# Designing a nanobody against a rosid helicase domain

The target is a helicase C-terminal domain-containing protein from rosids.

Target sequence: MLLSFQQSSVPLLFKTAERLLQVRGRGKCKFILAYVSRARSMDTLILDEASRHGMRMIEVDGTRSVVGNLQGVIYEITLN

Starting nanobody, numbered sequentially: QVQLQESGGGLVQAGGSLRLSCAASGRTSSIFLMGWFRQAPGKEREFVAAIAWLFSYTKYVDSVKGRFTISRDNSKNTVYLEMNSLKPEDTAVYYCGALKEYNGYSEGPRYVDYWGQGTQVTVSS

The predicted pose of the binder on its target:
């Protein structure tokens, strides 16, 4: 998933992601977040929403890159 | 696989300032968060501050807000804690910790994957 949405859409995205992860029920599903850090407010919102939904975030090894002048990275997100 | 080396502790008078450093080495590409915890004699190790390695995200325990600042220099794999307006209750061993993942409970010491050896901060009145 790419965070090109308005900041107001991020809570809905995480709520939807939580529901989809719960539906699998076995803990094998992962929500993949491809993220480019542009603003502190969005960085904070992403981490706060993951926290609110009981999610774990881990960086996918080897995915740090520069996109324009910005830092990009891919995360795996799971419940628990 | 990740080694953390703290420095900068010492004895300081109340109202004074100290700057702690934590240099990370080894497989540092896996670090999500770095942070500082402290443990006073007879107390549990408690969260002080954290900073995300790639995000512009910081968090502080309420008792240090406005007095402590966490920052990082990724070119040196180093995190800093600037401690100003120090009080005797800040006296503790300060530990650097690194977390491979973010889980919403990053303030708990049990989620820390790698610890430094600790550096003593003593604030006299």
């Amino acid at each position: 998933m790419l965070l090109s949405f308005q900041q107001s859409s991020v809570p809905l995205l995480f709520k939807t992601a939580e529901r989809l992860l719960q539906v699998r029920g076995r803990g094998k599903c992962k929500f993949i977040l491809a993220y480019v850090s542009r603003a502190r407010s969005m960085d904070t919102l992403i981490l706060d929403e993951a926290s609110r939904h009981g999610m774990r975030m881990i960086e996918v090894d080897g995915t740090r890159s520069v996109v324009g002048n910005l830092q990009g990275v891919i995360y795996e997100i799971t419940l628990n | 696989q990740v080694q953390l080396q703290e420095s900068g502790g010492g004895l300081v008078q109340a109202g004074g300032s100290l700057r702690l450093s934590c240099a990370a080495s080894g497989r540092t590409s896996s670090i999500f968060l770095m942070g500082w915890f402290r443990q006073a004699p007879g107390k549990e190790r408690e969260f002080v501050a954290a900073i995300a390695w790639l995000f512009s995200y910081t968090k502080y325990v309420d008792s240090v807000k406005g007095r402590f600042t966490i920052s990082r220099d990724n070119s040196k794999n180093t995190v800093y804690l600037e401690m100003n307006s120090l009080k005797p209750e800040d006296t503790a061993v300060y530990y650097c910790g690194a977390l491979k993942e973010y889980n919403g409970y990053s303030e708990g010491p049990r989620y820390v994957d790698y610890w430094g050896q600790g550096t003593q901060v003593t604030v006299s009145s």

All structures and binding outcomes here come from computation, not experiment.

## Aromatic positions across the loops

Round 1. What follows from mutating nanobody serine 29 to tyrosine, phenylalanine 55 to histidine and tyrosine 102 to histidine? Ser29 hydrogen-bonds to target Arg64, and both rings pack on target Leu47.

Prediction: Binding is predicted to weaken, and no reliable pose emerges. Histidine may be too polar beside that leucine, but the mutations cannot be separated.

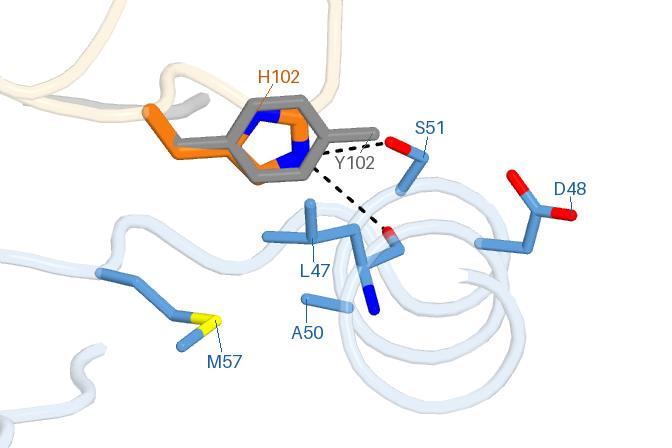
Tyrosine 102 to histidine near target Leu47 and Met57, with the old side chain gray, the new orange and target residues blue. Only one of the repeated predictions is pictured each time, with dashes for its possible hydrogen bonds; the text counts only contacts that most of the models share.

Round 2. What about phenylalanine 55 to methionine alone? The ring lies against target Tyr35, Asp43, Leu47 and Tyr75.

Prediction: The predicted effect is positive, making this the current lead. Methionine keeps those partners, and binder Thr28 gains a backbone hydrogen bond to target Arg64. A flexible hydrophobic chain probably fits better.

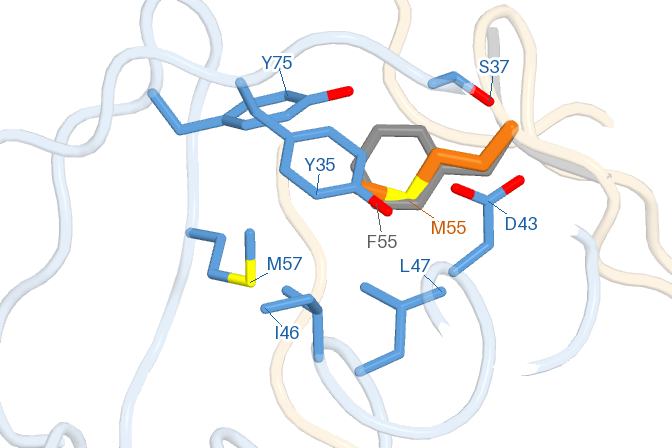
Phenylalanine 55 to methionine among target Tyr35, Leu47 and Tyr75.

Round 3. How do arginine 27 to histidine, tyrosine 102 to arginine and asparagine 103 to isoleucine fare? The originals respectively form a salt bridge with target Asp61, pack on target Leu47 and Met57, and touch target Arg56.

Prediction: Modelled binding weakens sharply, with no dependable pose. Losing the salt bridge or putting charge against hydrophobic residues could be responsible.

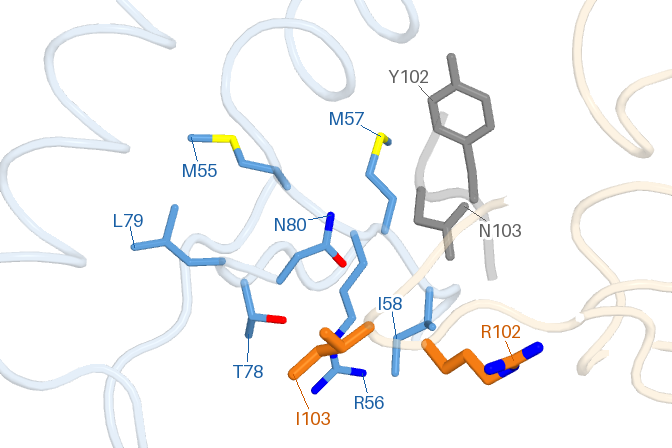
Tyrosine 102 to arginine and asparagine 103 to isoleucine, overlaid on the earlier pose near target Arg56 and Met57.

Round 4. Does tyrosine 57 to tryptophan matter? The tyrosine rests on target Leu47.

Prediction: Expected binding is essentially unchanged, so the current lead stays. Tryptophan also reaches target Thr44, and binder Phe32 meets target Ile58, but binder Thr28 loses its hydrogen bond. These changes may cancel.

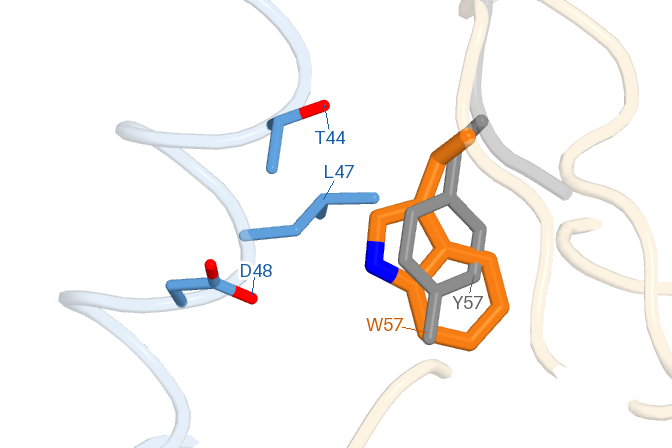
Tyrosine 57 to tryptophan beside target Thr44 and Leu47.

## CDR2 and CDR3

Round 5. What does leucine 54 to serine do? The leucine packs against target Arg64, Gln71 and Val73.

Prediction: The predicted effect is neutral, and the mutation is set aside. Serine keeps target Val73 and hydrogen-bonds to target Glu59, while binder Trp53 settles against target Arg64, apparently offsetting the lost packing.

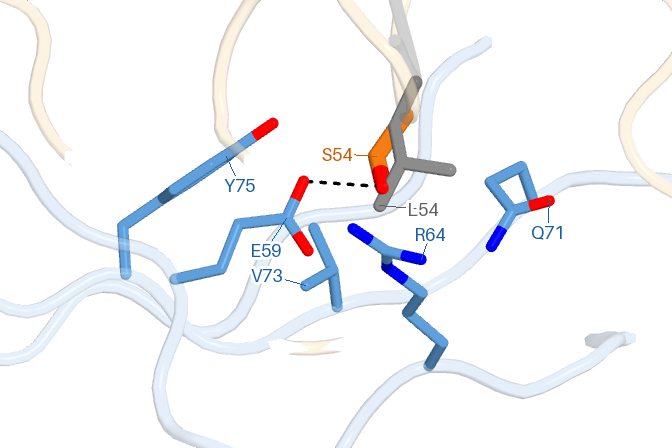
Leucine 54 to serine near target Glu59 and Arg64.

Round 6. What comes of serine 56 to proline with tyrosine 102 to phenylalanine? Ser56 touches target Arg40 and makes a backbone hydrogen bond to target Asp43. Tyr102 packs on target Leu47 and hydrogen-bonds to its backbone.

Prediction: The pair is predicted to weaken binding greatly and yields no trustworthy pose. Proline lacks a backbone NH and phenylalanine a hydroxyl, so either could remove a bond.

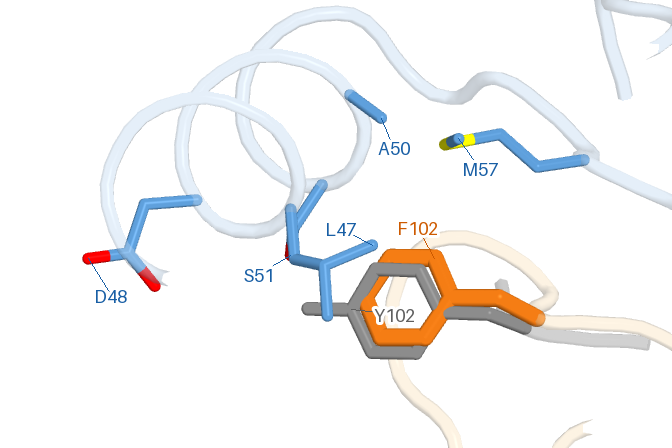
Tyrosine 102 to phenylalanine near target Leu47 and Ser51.

Round 7. What if leucine 54 to serine joins serine 56 to leucine and tyrosine 105 to asparagine? Leu54 touches target Arg64, Ser56 meets target Arg40 and Asp43, and Tyr105 has no steady partner.

Prediction: Computed binding strengthens, and all three enter the current lead. Ser54 again bonds to target Glu59, while Leu56 packs on target Ala39 and Arg40 and adds a backbone bond to the latter. Binder Tyr102 loses its bond to target Leu47. With Ser54 neutral alone and Asn105 making no steady contact, Leu56 is the likeliest contributor, though unproven.

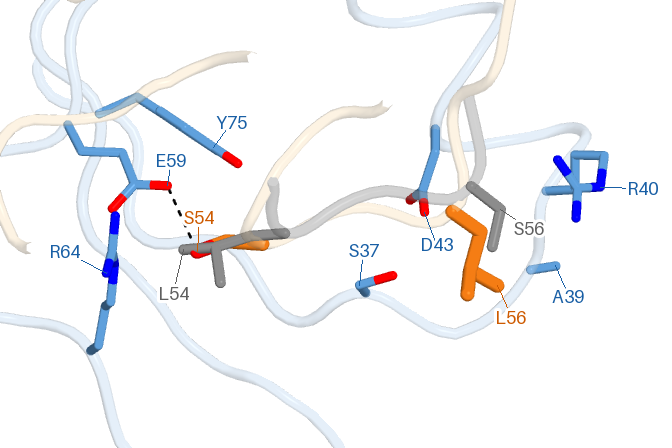
Leucine 54 to serine and serine 56 to leucine near target Glu59, Ala39 and Arg40.

Round 8. Where do tyrosine 57 to proline, tyrosine 102 to glycine and glycine 104 to histidine take the design? Both tyrosines cover target Leu47, and Gly104 grazes target Ser51.

Prediction: The predicted effect is strongly negative, leaving no credible pose. Removing both rings probably uncovers that leucine, and the loops may also change shape.

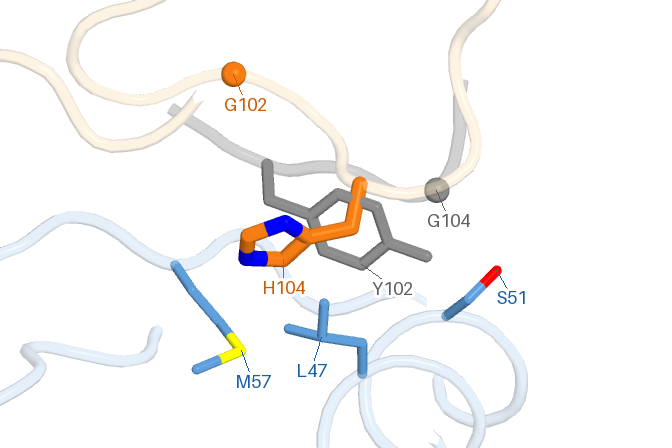
Tyrosine 102 to glycine and glycine 104 to histidine, overlaid on the earlier pose near target Leu47 and Ser51.

Round 9. How about alanine 52 to proline, tyrosine 102 to phenylalanine and asparagine 103 to threonine? Ala52 has no steady contact, Tyr102 packs on target Leu47 and Met57, and Asn103 brushes target Arg56.

Prediction: Together they are predicted to strengthen binding and become the current lead. Phe102 keeps the packing and a backbone bond to target Met57, and Thr103 packs on target Arg56. Binder Leu56 and Tyr57 gain backbone bonds to target Ser37 and Asp43 respectively, perhaps because Pro52 reshapes CDR2. Phe102 being tolerated here points to Pro56 as round 6's problem.

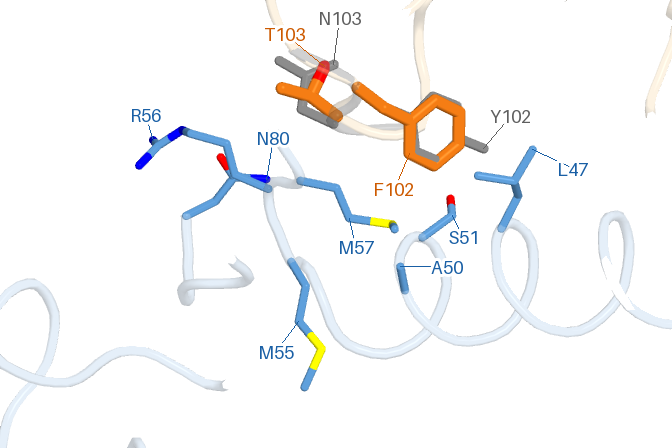
Tyrosine 102 to phenylalanine and asparagine 103 to threonine beside target Arg56 and Met57.

## Around target Arg64

Round 10. What happens with serine 29 to asparagine and isoleucine 31 to lysine? Ser29 now hydrogen-bonds to target Asp61, and Ile31 makes a backbone bond to target Arg64.

Prediction: Binding is expected to weaken markedly, and the pose becomes uncertain. Lysine may repel the arginine, or asparagine may disturb the serine's bond.

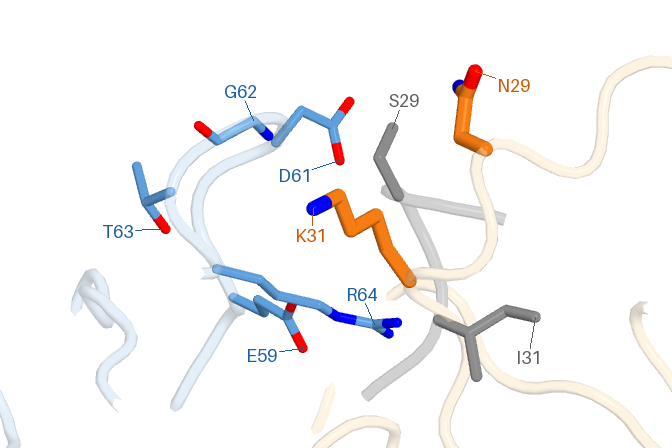
Isoleucine 31 to lysine and serine 29 to asparagine near target Asp61 and Arg64.

Round 11. What is the effect of tryptophan 53 to glutamate? The ring packs on target Arg64.

Prediction: The predicted effect is severely negative, with no reliable pose. Although glutamate could pair with arginine, this position seems to need nonpolar packing, and target Glu59 is close enough that it might repel.

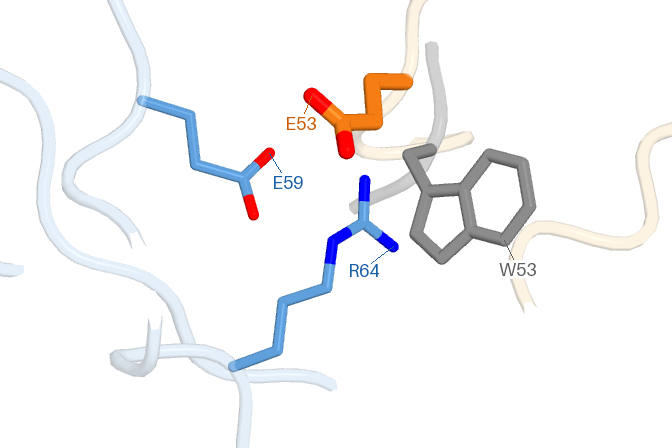
Tryptophan 53 to glutamate near target Glu59 and Arg64.

Round 12. How do phenylalanine 32 to tyrosine and leucine 56 to threonine perform? Phe32 nestles among target Leu47, Met57, Ile58 and Tyr75, while Leu56 lies against target Ala39 and Arg40.

Prediction: Modelled binding becomes much weaker, without a convincing pose. The added hydroxyl may crowd a hydrophobic site, or threonine may pack less well.

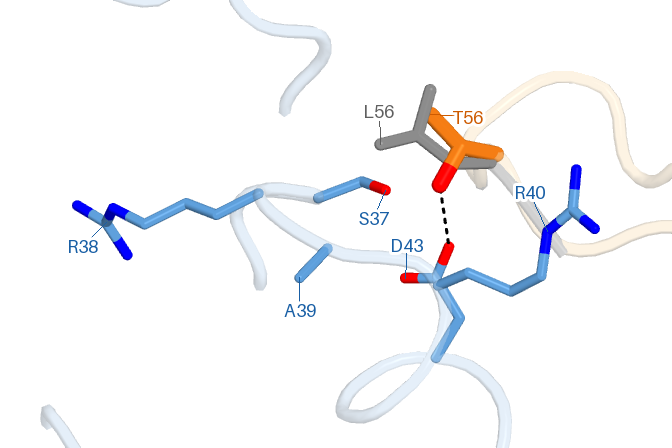
Leucine 56 to threonine near target Ala39, Arg40 and Asp43.

Round 13. What results from tryptophan 53 to methionine with asparagine 105 to tyrosine? Trp53 leans on target Arg64, and Asn105 has no lasting partner.

Prediction: The predicted effect is positive, and both join the current lead. Met53 keeps the packing. Tyr105 now lies against target Leu47, Asp48 and Ser51 and hydrogen-bonds to the aspartate's side chain and backbone. These contacts plausibly explain the gain. The same tyrosine was idle earlier, so its value seems to depend on the other mutations.

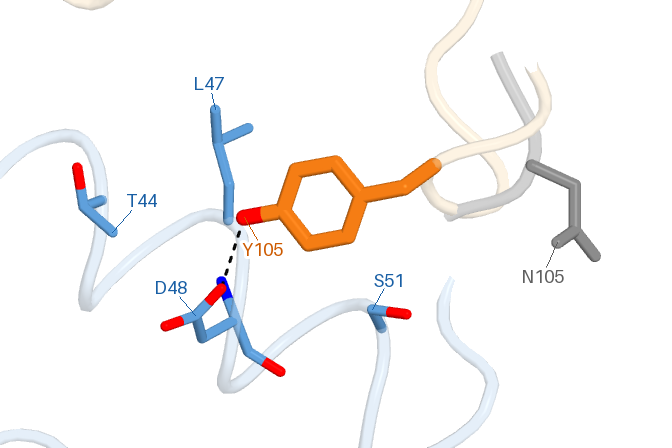
Asparagine 105 to tyrosine beside target Leu47, Asp48 and Ser51.

Round 14. Does isoleucine 31 to leucine make a difference? The isoleucine has a backbone hydrogen bond to target Arg64.

Prediction: Computed binding holds steady, and the current lead keeps isoleucine. Leucine preserves the bond, which probably tolerates a similar side chain.

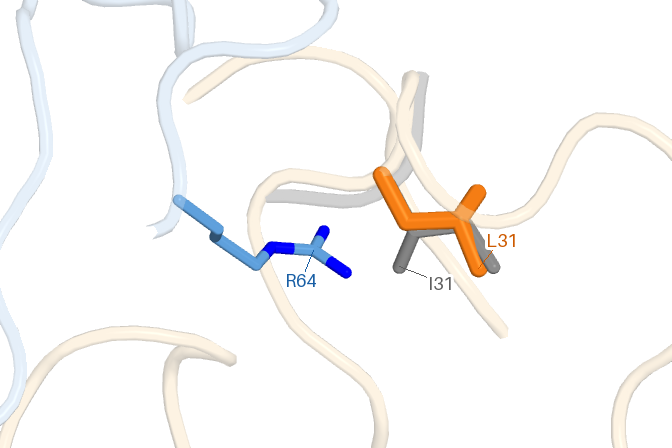
Isoleucine 31 to leucine next to target Arg64.

## The hydrophobic patch and its edges

Round 15. What do phenylalanine 32 to valine and phenylalanine 102 to isoleucine bring? Both rings pack on target Leu47 and Met57.

Prediction: They are predicted to weaken binding. Val32 touches only target Ile58 and Glu59, and Ile102 keeps its backbone bond to target Met57 but packs only on target Leu47. The smaller side chains apparently underfill the patch.

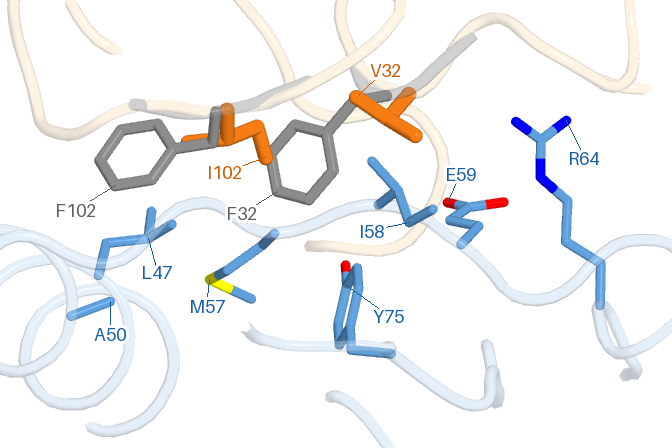
Phenylalanine 102 to isoleucine and phenylalanine 32 to valine around target Leu47, Met57 and Ile58.

Round 16. What if phenylalanine 32 to tyrosine accompanies tyrosine 57 to phenylalanine? Phe32 occupies the hydrophobic patch, and Tyr57 packs on target Asp43, Thr44 and Leu47.

Prediction: Expected binding weakens drastically, and no clear pose remains. Tyr32 is shared with round 12, making its hydroxyl the main suspect, although it is never tested alone.

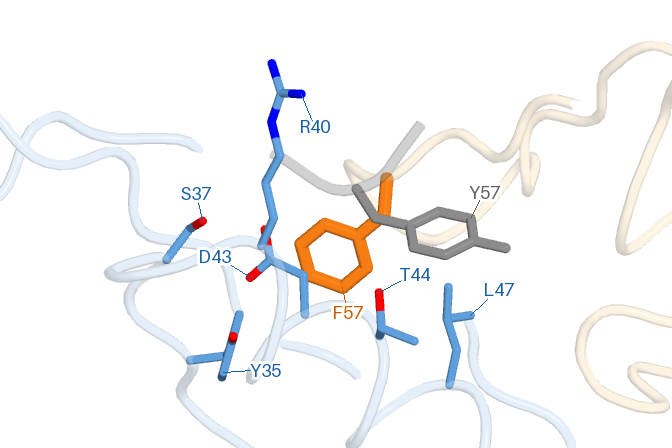
Tyrosine 57 to phenylalanine near target Asp43, Thr44 and Leu47.

Round 17. How do phenylalanine 32 to glycine, methionine 55 to lysine and tyrosine 105 to valine combine? All three originals touch target Leu47, and Tyr105 also bonds to target Asp48.

Prediction: The predicted effect is heavily negative, with no dependable pose. Two rings vanish and a charge enters a largely hydrophobic site, any of which could be costly.

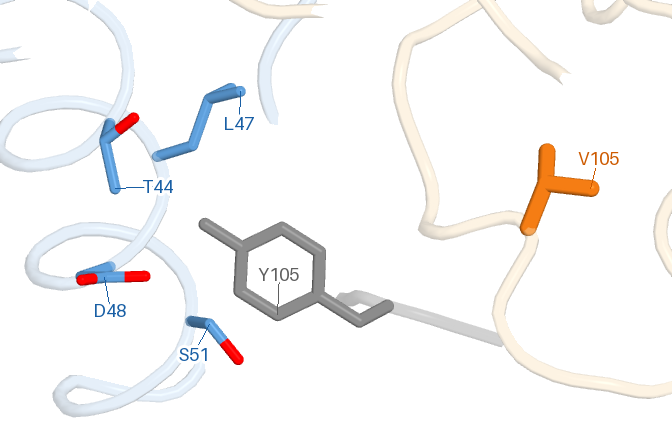
Tyrosine 105 to valine, overlaid on the earlier pose near target Leu47 and Asp48.

Round 18. What about threonine 28 to isoleucine with methionine 53 to arginine? Thr28 makes a backbone bond to target Arg64, and Met53 packs on that same residue.

Prediction: Binding is predicted to weaken substantially, and the pose is unresolved. Like glutamate, arginine may be too polar at position 53, though Ile28 could contribute.

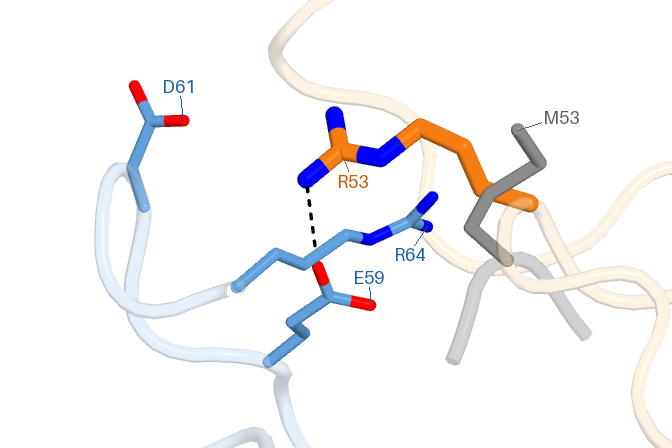
Methionine 53 to arginine near target Glu59 and Arg64.

## What the target wants

The best design is round 13's, predicted to bind far more strongly than the start through a confidently modelled interface.

Final sequence: QVQLQESGGGLVQAGGSLRLSCAASGRTSSIFLMGWFRQAPGKEREFVAAIPMSMLYTKYVDSVKGRFTISRDNSKNTVYLEMNSLKPEDTAVYYCGALKEFTGYSEGPRYVDYWGQGTQVTVSS

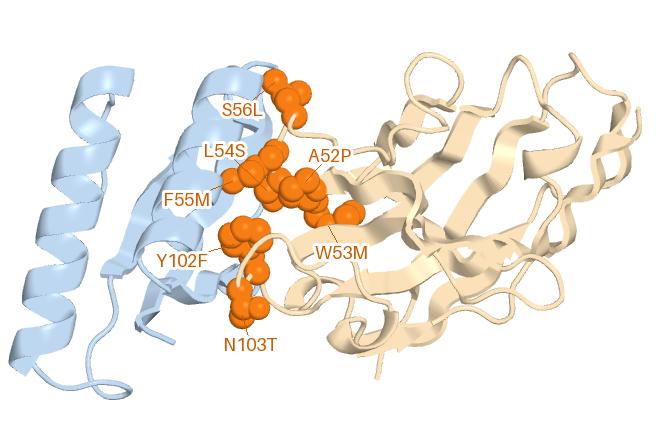
The final complex, with the target pale blue, the binder pale orange and side chains differing from the start as orange spheres.

The predictions favor covering target Leu47 and its neighbours with binder phenylalanines at 32 and 102, methionine at 55 and an aromatic at 57. At the edges, they favor binder Leu56 against target Ala39 and Arg40, Tyr105 bonding to target Asp48, and a nonpolar residue at 53 against target Arg64. The best design also keeps salt bridges from binder Arg27 to target Asp61 and from binder Glu101 to target Arg56. Binder position 54 accepts leucine or serine, and 31 isoleucine or leucine.

They disfavor charge at binder positions 31, 53, 55 and 102, smaller side chains at 32 and 102, tyrosine at 32, and proline at 56 or 57. Of these warnings, only glutamate at 53 rests on a single mutation; the others are inferred from combinations.